User: The target is a glutamine amidotransferase type-2 domain-containing protein from Carboxydothermus.

Target sequence: MWIGHNGEMFNMDNVAKISSDIDEYHENFIASVYFITTAGEEIVFARRAFQNEYHAKRYIANVLEIVKSFLKASDLEIEIIKEAV

Starting antibody Fv, with heavy (HC) and light (LC) chains each numbered sequentially: VH: EVQLVQSGAEVKKPGASVKVSCKASGYTFTDFMYHWVRQAPGQGLEWIGGIQADDGKTKYRQKFQGRVTMTADTSTSTVYMELSSLRSEDTAVYYCARPDYDEDEPYETFGLGVWGQGTLVTVSS VL: DVQVTQSPSSLSASVGDRVTITCRSSQSVTLDNGQKFLSWYLHKPGKAPQLLIYEASNRASGVPDRFSGSGSGTDFTLTISSLQPEDFATYYCMQSLEMPYTFGQGTKVEIK

In silico complex, binder last:
Amino acid sequence: MWIGHNGEMFNMDNVAKISSDIDEYHENFIASVYFITTAGEEIVFARRAFQNEYHAKRYIANVLEIVKSFLKASDLEIEIIKEAV
Amino acid sequence: EVQLVQSGAEVKKPGASVKVSCKASGYTFTDFMYHWVRQAPGQGLEWIGGIQADDGKTKYRQKFQGRVTMTADTSTSTVYMELSSLRSEDTAVYYCARPDYDEDEPYETFGLGVWGQGTLVTVSS
Amino acid sequence: DVQVTQSPSSLSASVGDRVTITCRSSQSVTLDNGQKFLSWYLHKPGKAPQLLIYEASNRASGVPDRFSGSGSGTDFTLTISSLQPEDFATYYCMQSLEMPYTFGQGTKVEIK
């Protein structure tokens, strides 16, 4: 199954793990959600900077809910572009 | 009714200190970093520093390091800026501000969208 | 520290004119995810600054659509498509990639 985000397409069939973190950069908080492929490659799905850590945490939670929604929707045959056989 | 209300104008002599308050209302105080910005007569806007309301961590512009102290009081939803060893060059309007909030994506933005009304501090002999 | 420089320092314009103000930073203020740490403010005497544009191109709530922002990297532009009498003010850009945050020196817009 392929999903799209920010003009990029991601093949979810090759994703072994979905992970997230918050890093500090010049006193800003960088929230990231990334995929780890079955080959061990890290691919950034979403990344955004915030001034306060509370908003960085909220961003991660909301992005993960979007990914969960896409994964659930793949069983309902919606507008998501399906992977070719 | 999101707002920041600052304390009143101050007149000080060189060498004194001033402490300006900024009271938040209408939202969760601890969700934001608060910034202090000033404008001296005939000058542009100058960032002084900021404070995280949740843990009290601060960052100051180097020229104010050692003369400025920012604090946050969660029980009163108020941030403070204290500037010591005042000089005539410190005569300015002092503003507090916090990031705006995006209604469509309910997160803070990096733009400072909520401002106090300003506090005039006059330093004269 | 990141420095920002505005141009012009002042201008005079008539109601209905298109006004363009530029801001240049000493280093890129764009993160690798495309997020742009440049905002624009309007400041009138006796009033608090007002946020117009955040993250280079997003209008703040309640800001008229005649205000627009663009740019990336080090070069950013605020445009007022049709100047109104209430747009007499000084305009500032600010970078927020890293602390200390820094403002441009300001652009005074005078209406005839």

Advisor: All structures and outcomes here are computed, so a prediction, not an assay, decides each verdict.

User: The first trial is HC E108T. In CDR-H3, Glu108 lies against target Phe50, Gln51 and His55 and hydrogen-bonds to the backbone of Gln51 and Asn52. My colleague expects weaker binding. Do you agree?

Advisor: No, predicted binding is comparable, and the starting design remains the current lead. HC Thr108 touches only target His55. HC Asp31 gains a backbone hydrogen bond to target Asn52, which may partly compensate.

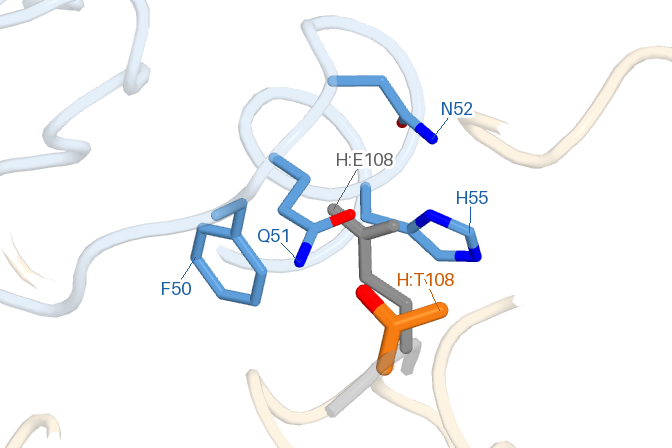
HC E108T beside target Phe50, Gln51, Asn52 and His55, with the old side chain gray, the new one orange and target residues blue. Here and below, any dashes link polar atoms that lie close in one sampled model; the text counts only contacts that most of the models share.

User: HC Y107I replaces a CDR-H3 tyrosine that contacts target Arg48, Phe50, Arg58 and Tyr59 and hydrogen-bonds to Asn62. Does it gain or lose affinity?

Advisor: It gains predicted affinity and becomes the current lead. HC Ile107 keeps only the contact with target Arg48, while HC Asp31 adds contacts with target Asn52 and His55. A smaller side chain may let the neighboring loops settle better.

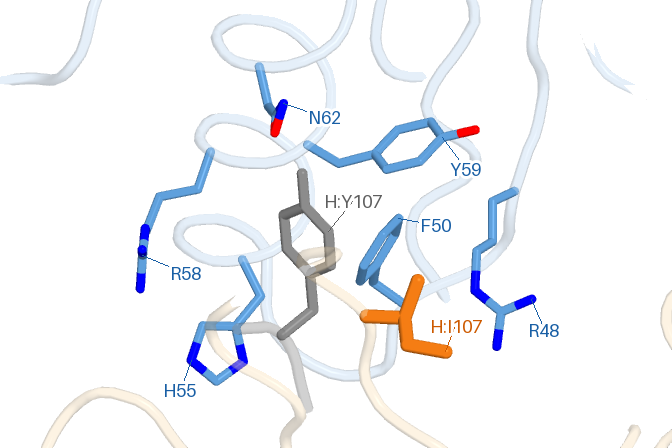
HC Y107I among target Arg48, Phe50, Arg58, Tyr59 and Asn62.

User: Would HC Q52L hurt? This CDR-H2 glutamine hydrogen-bonds to the backbone of target Gln51.

Advisor: Yes, it's predicted to hurt, so the swap is dropped. HC Leu52 only grazes target Gln51 and Asn52. A hydrocarbon side chain probably suits this polar patch poorly.

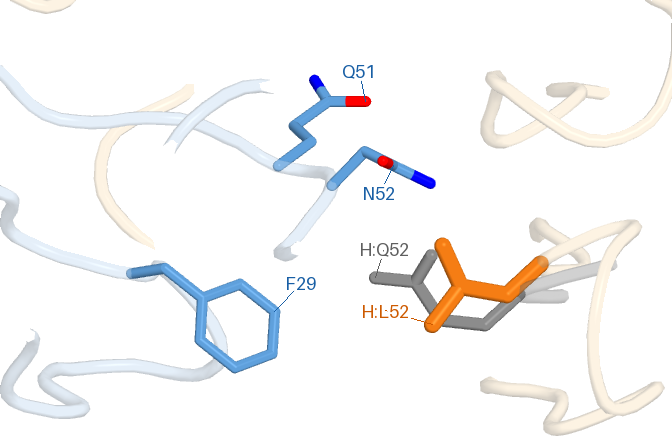
HC Q52L near target Phe29, Gln51 and Asn52.

User: HC H35Y changes a CDR-H1 histidine that hydrogen-bonds to target Gln51. Is binding poorer, as my colleague thinks?

Advisor: Yes, it is computed to be poorer, and the current lead stays. HC Tyr35 still bonds to target Gln51 and also presses against it, but HC Tyr101 loses contact with target Arg58. The larger ring may displace its neighbors.

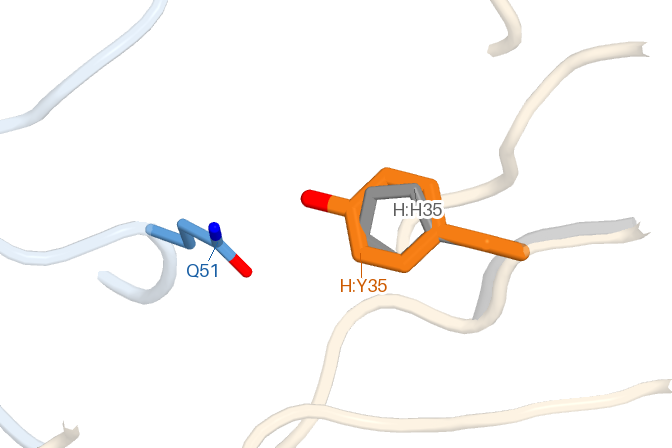
HC H35Y beside target Gln51.

User: Take HC F32S, HC P99H and LC Y101N together. HC Phe32 rests on target His55, HC Pro99 brushes target Gln51, and LC Tyr101 hydrogen-bonds to that glutamine. Does affinity rise or fall?

Advisor: Predicted affinity falls sharply, and none is kept. No reliable bound arrangement emerges, so contacts cannot explain the loss. Removing two aromatic rings may contribute, but no single swap can be blamed.

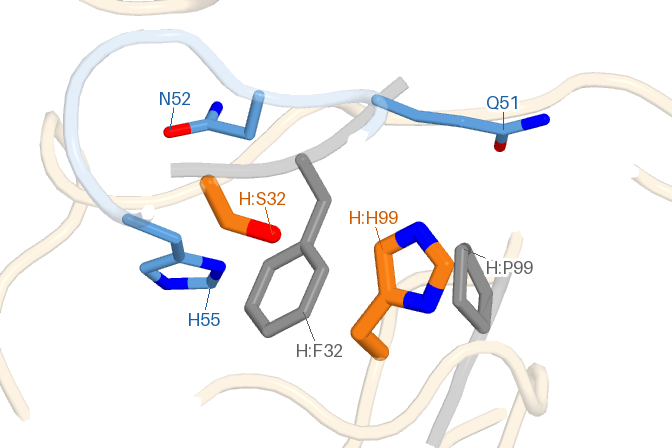
HC F32S and P99H with target Gln51, Asn52 and His55.

User: Would combining HC H35E, HC E108N and LC N33E hurt? HC His35 bonds to target Gln51, HC Glu108 engages target Arg48, Phe50, Gln51, Asn52 and His55, and LC Asn33 bonds to the backbone of target Arg47.

Advisor: Yes, binding is expected to weaken, so the current lead stands. HC Glu35 keeps its bond, HC Asn108 touches only target His55, and LC Glu33 has no lasting contact. Lost bonds to the target backbone could matter, though the swaps' effects cannot be separated.

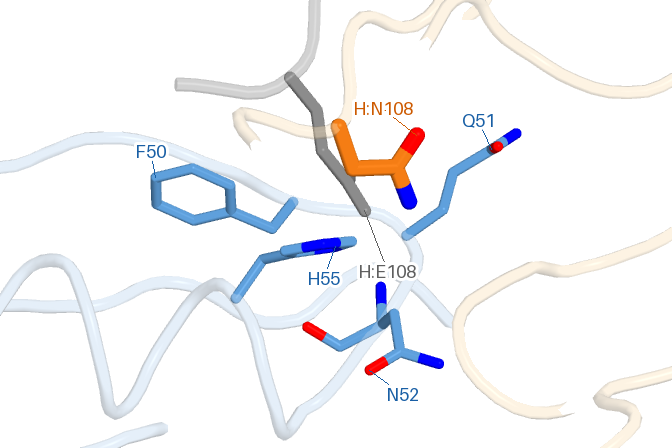
HC E108N with target Phe50, Gln51, Asn52 and His55.

User: Next come HC F32K, HC E108F and LC Q35N. HC Phe32 and Glu108 both meet target His55, with Glu108 also bonding to the target backbone, while LC Gln35 contacts target Arg48 and Ala49. Does my colleague's guess of weaker binding hold?

Advisor: Yes, predicted binding is far weaker, and all three are discarded. The complex is too uncertain to read contacts from. A new charge or a bulky ring near target His55 might disrupt the fit.

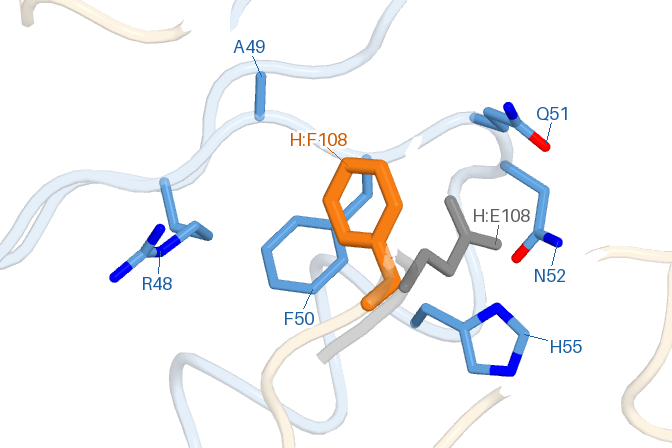
HC E108F amid target Arg48, Phe50, Gln51, Asn52 and His55.

User: Consider HC E108D, HC F110L and LC E98N. Near HC Glu108 and its bonding network, HC Phe110 covers target Asn28, Ala49, Phe50 and Gln51. LC Glu98 bonds to target His26. Is affinity gained or lost?

Advisor: It is predicted to be lost, leaving the current lead in place. HC Asp108 retains only target Phe50 and the Gln51 backbone, HC Leu110 reaches only Phe50, and LC Asn98 preserves its contacts. The two smaller HC side chains plausibly leave this surface underfilled.

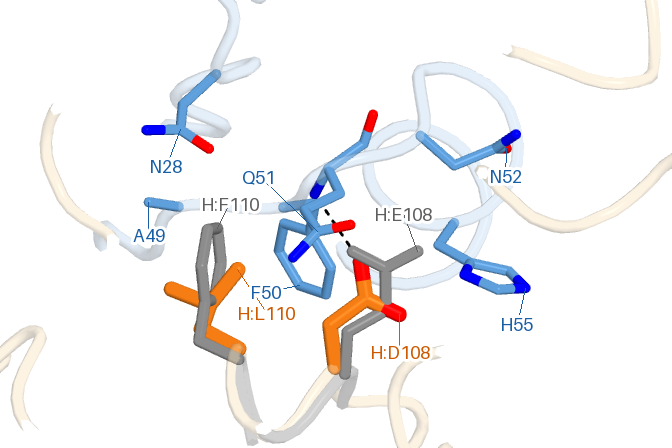
HC E108D and F110L with target Asn28, Ala49, Phe50, Gln51 and His55.

User: Would HC E105R, T109L and F110W, all in CDR-H3, hurt? Glu105 skims target Asn62, Thr109 skims target Arg48, and Phe110 sits on target Asn28 and Ala49 through Gln51.

Advisor: No, they're predicted to help greatly, and this variant becomes the current lead. HC Trp110 keeps the ring contacts and adds a hydrogen bond to the backbone of target Ala49. HC Arg105 and Leu109 hardly engage the target. Tryptophan's indole NH, a donor that phenylalanine lacks, may contribute, but this trial does not isolate it.

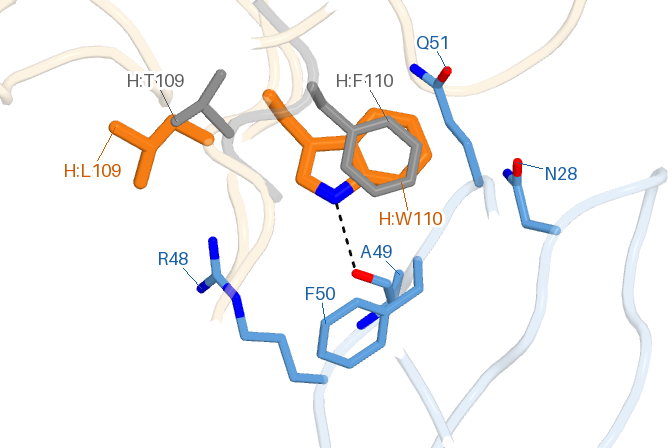
HC F110W and T109L against target Asn28, Arg48, Ala49, Phe50 and Gln51.

User: HC W110F alone removes that tryptophan, which bonds to target Ala49. Is my colleague justified in expecting poorer binding?

Advisor: Yes, modelled binding is poorer, so tryptophan stays. HC Phe110 covers the same residues without the bond, and HC Met33 loses contact with target Gln51. The indole's donor or its size therefore seems useful in this background.

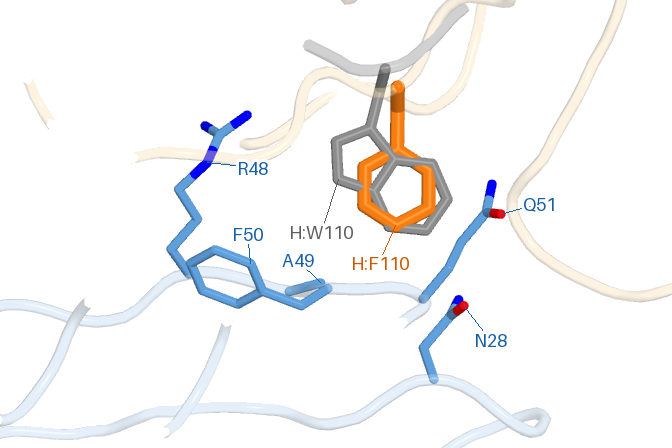
HC W110F against target Asn28, Ala49, Phe50 and Gln51.

User: HC P99I replaces the CDR-H3 proline that only just reaches target Gln51. Tell me whether affinity goes up or down.

Advisor: Computed affinity goes up, making this the current lead. HC Ile99 now nestles against target Gln51, although some packing elsewhere is lost. The branched side chain may fill a gap, or removing proline may relax the loop.

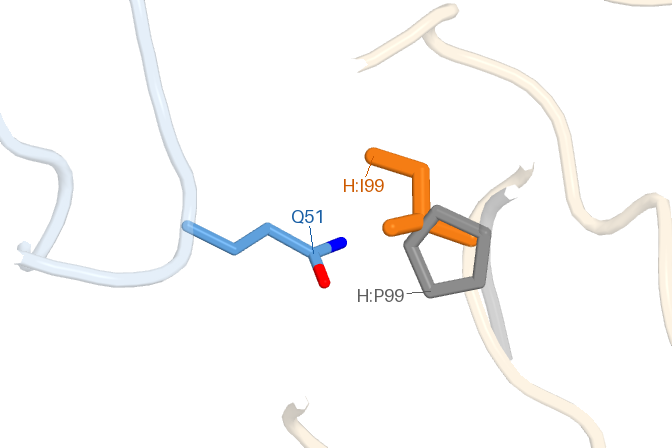
HC P99I beside target Gln51.

User: Would HC R105K hurt? Arg105 now hydrogen-bonds through its backbone to target Asn62.

Advisor: No, no real effect is predicted, and arginine stays. HC Lys105 makes the same bond, as one might expect when the contact uses the backbone and the charge is conserved.

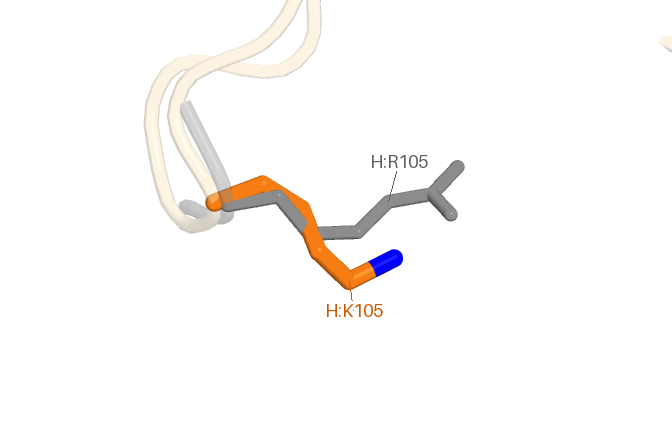
HC R105K, with no target residue near enough to draw.

User: HC Q52N shortens the side chain that bonds to the backbone of target Gln51. My colleague suspects a loss of binding. Is there one?

Advisor: No, predicted binding is comparable, and the current lead is unchanged. HC Asn52 loses that bond, and HC Asp54 loses one to target Asn52. Since leucine fared worse in an earlier background, polarity may matter more here than the bond itself.

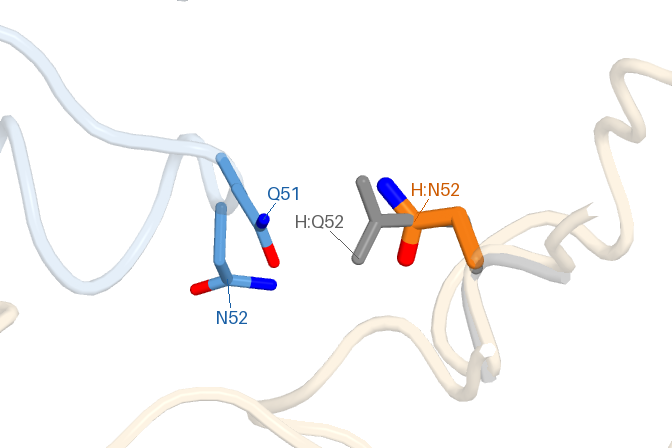
HC Q52N near target Gln51 and Asn52.

User: HC W110F comes up again, now alongside HC Ile99. Trp110 still covers its patch and bonds to target Ala49. Does the variant gain or lose affinity?

Advisor: Neither, as predicted affinity is about the same, and tryptophan is retained. HC Phe110 again keeps the packing without the bond. HC Ile99 may make the interface less dependent on the indole.

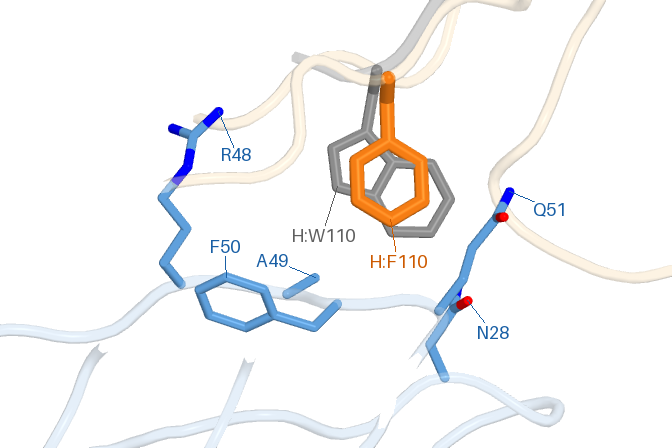
HC W110F with target Asn28, Arg48, Ala49, Phe50 and Gln51.

User: Would HC T58P, D104E and P106F hurt? HC Thr58 and Asp104 make no stable target contact, while HC Pro106 leans on target Arg58 and Asn62.

Advisor: No, little change in binding is expected, and they are not carried forward. HC Pro58 and Glu104 remain unengaged, and HC Phe106 meets the same two residues. Contacts gained with target His55 and Glu27 may offset hydrogen bonds lost to Arg58.

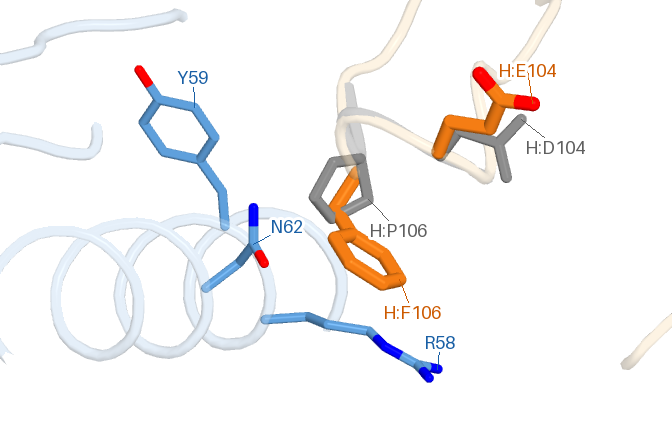
HC P106F and D104E with target Arg58, Tyr59 and Asn62.

User: Which variant ranks highest overall, and what does this target want from a binder?

Advisor: The best carries HC P99I, E105R, Y107I, T109L and F110W. It is predicted to bind far better than the start, with a confidently modelled interface.

Final sequence: VH: EVQLVQSGAEVKKPGASVKVSCKASGYTFTDFMYHWVRQAPGQGLEWIGGIQADDGKTKYRQKFQGRVTMTADTSTSTVYMELSSLRSEDTAVYYCARIDYDEDRPIELWGLGVWGQGTLVTVSS VL: DVQVTQSPSSLSASVGDRVTITCRSSQSVTLDNGQKFLSWYLHKPGKAPQLLIYEASNRASGVPDRFSGSGSGTDFTLTISSLQPEDFATYYCMQSLEMPYTFGQGTKVEIK

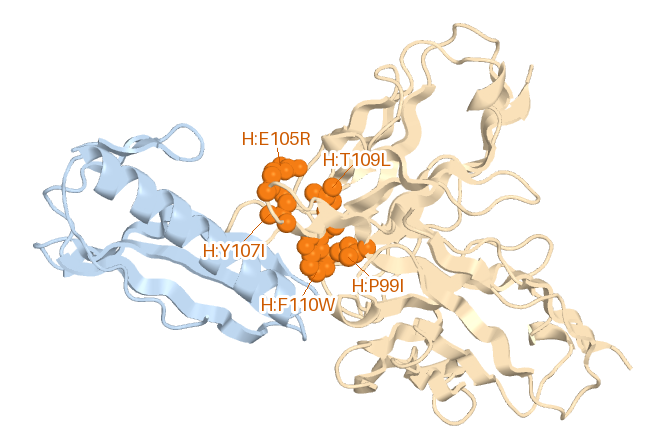
The whole final complex, with the target pale blue, the binder pale orange and side chains that differ from the start as orange spheres.

The predictions favor close coverage of the target from Arg47 to Asn52 and of the helix bearing His55, Arg58 and Asn62. In CDR-H3, they prefer isoleucine to proline at HC 99 and to tyrosine at HC 107. They also favor an aromatic ring at HC 110, where tryptophan matches or beats phenylalanine depending on the background.

Around target Gln51, they support histidine at HC 35 and a polar amide at HC 52. HC Glu108 makes many contacts, yet threonine is tolerated in the starting design. At the edge, LC Asp32, LC Glu55 and HC Lys59 pair with the opposite charges of target Arg47, Arg48 and Glu27, respectively, though no trial tests them.

The predictions argue against leucine at HC 52 and tyrosine at HC 35. They also suggest keeping the rings of HC Phe32 and LC Tyr101 and the backbone-binding amides of LC Asn33 and Gln35, although that evidence comes only from combined swaps.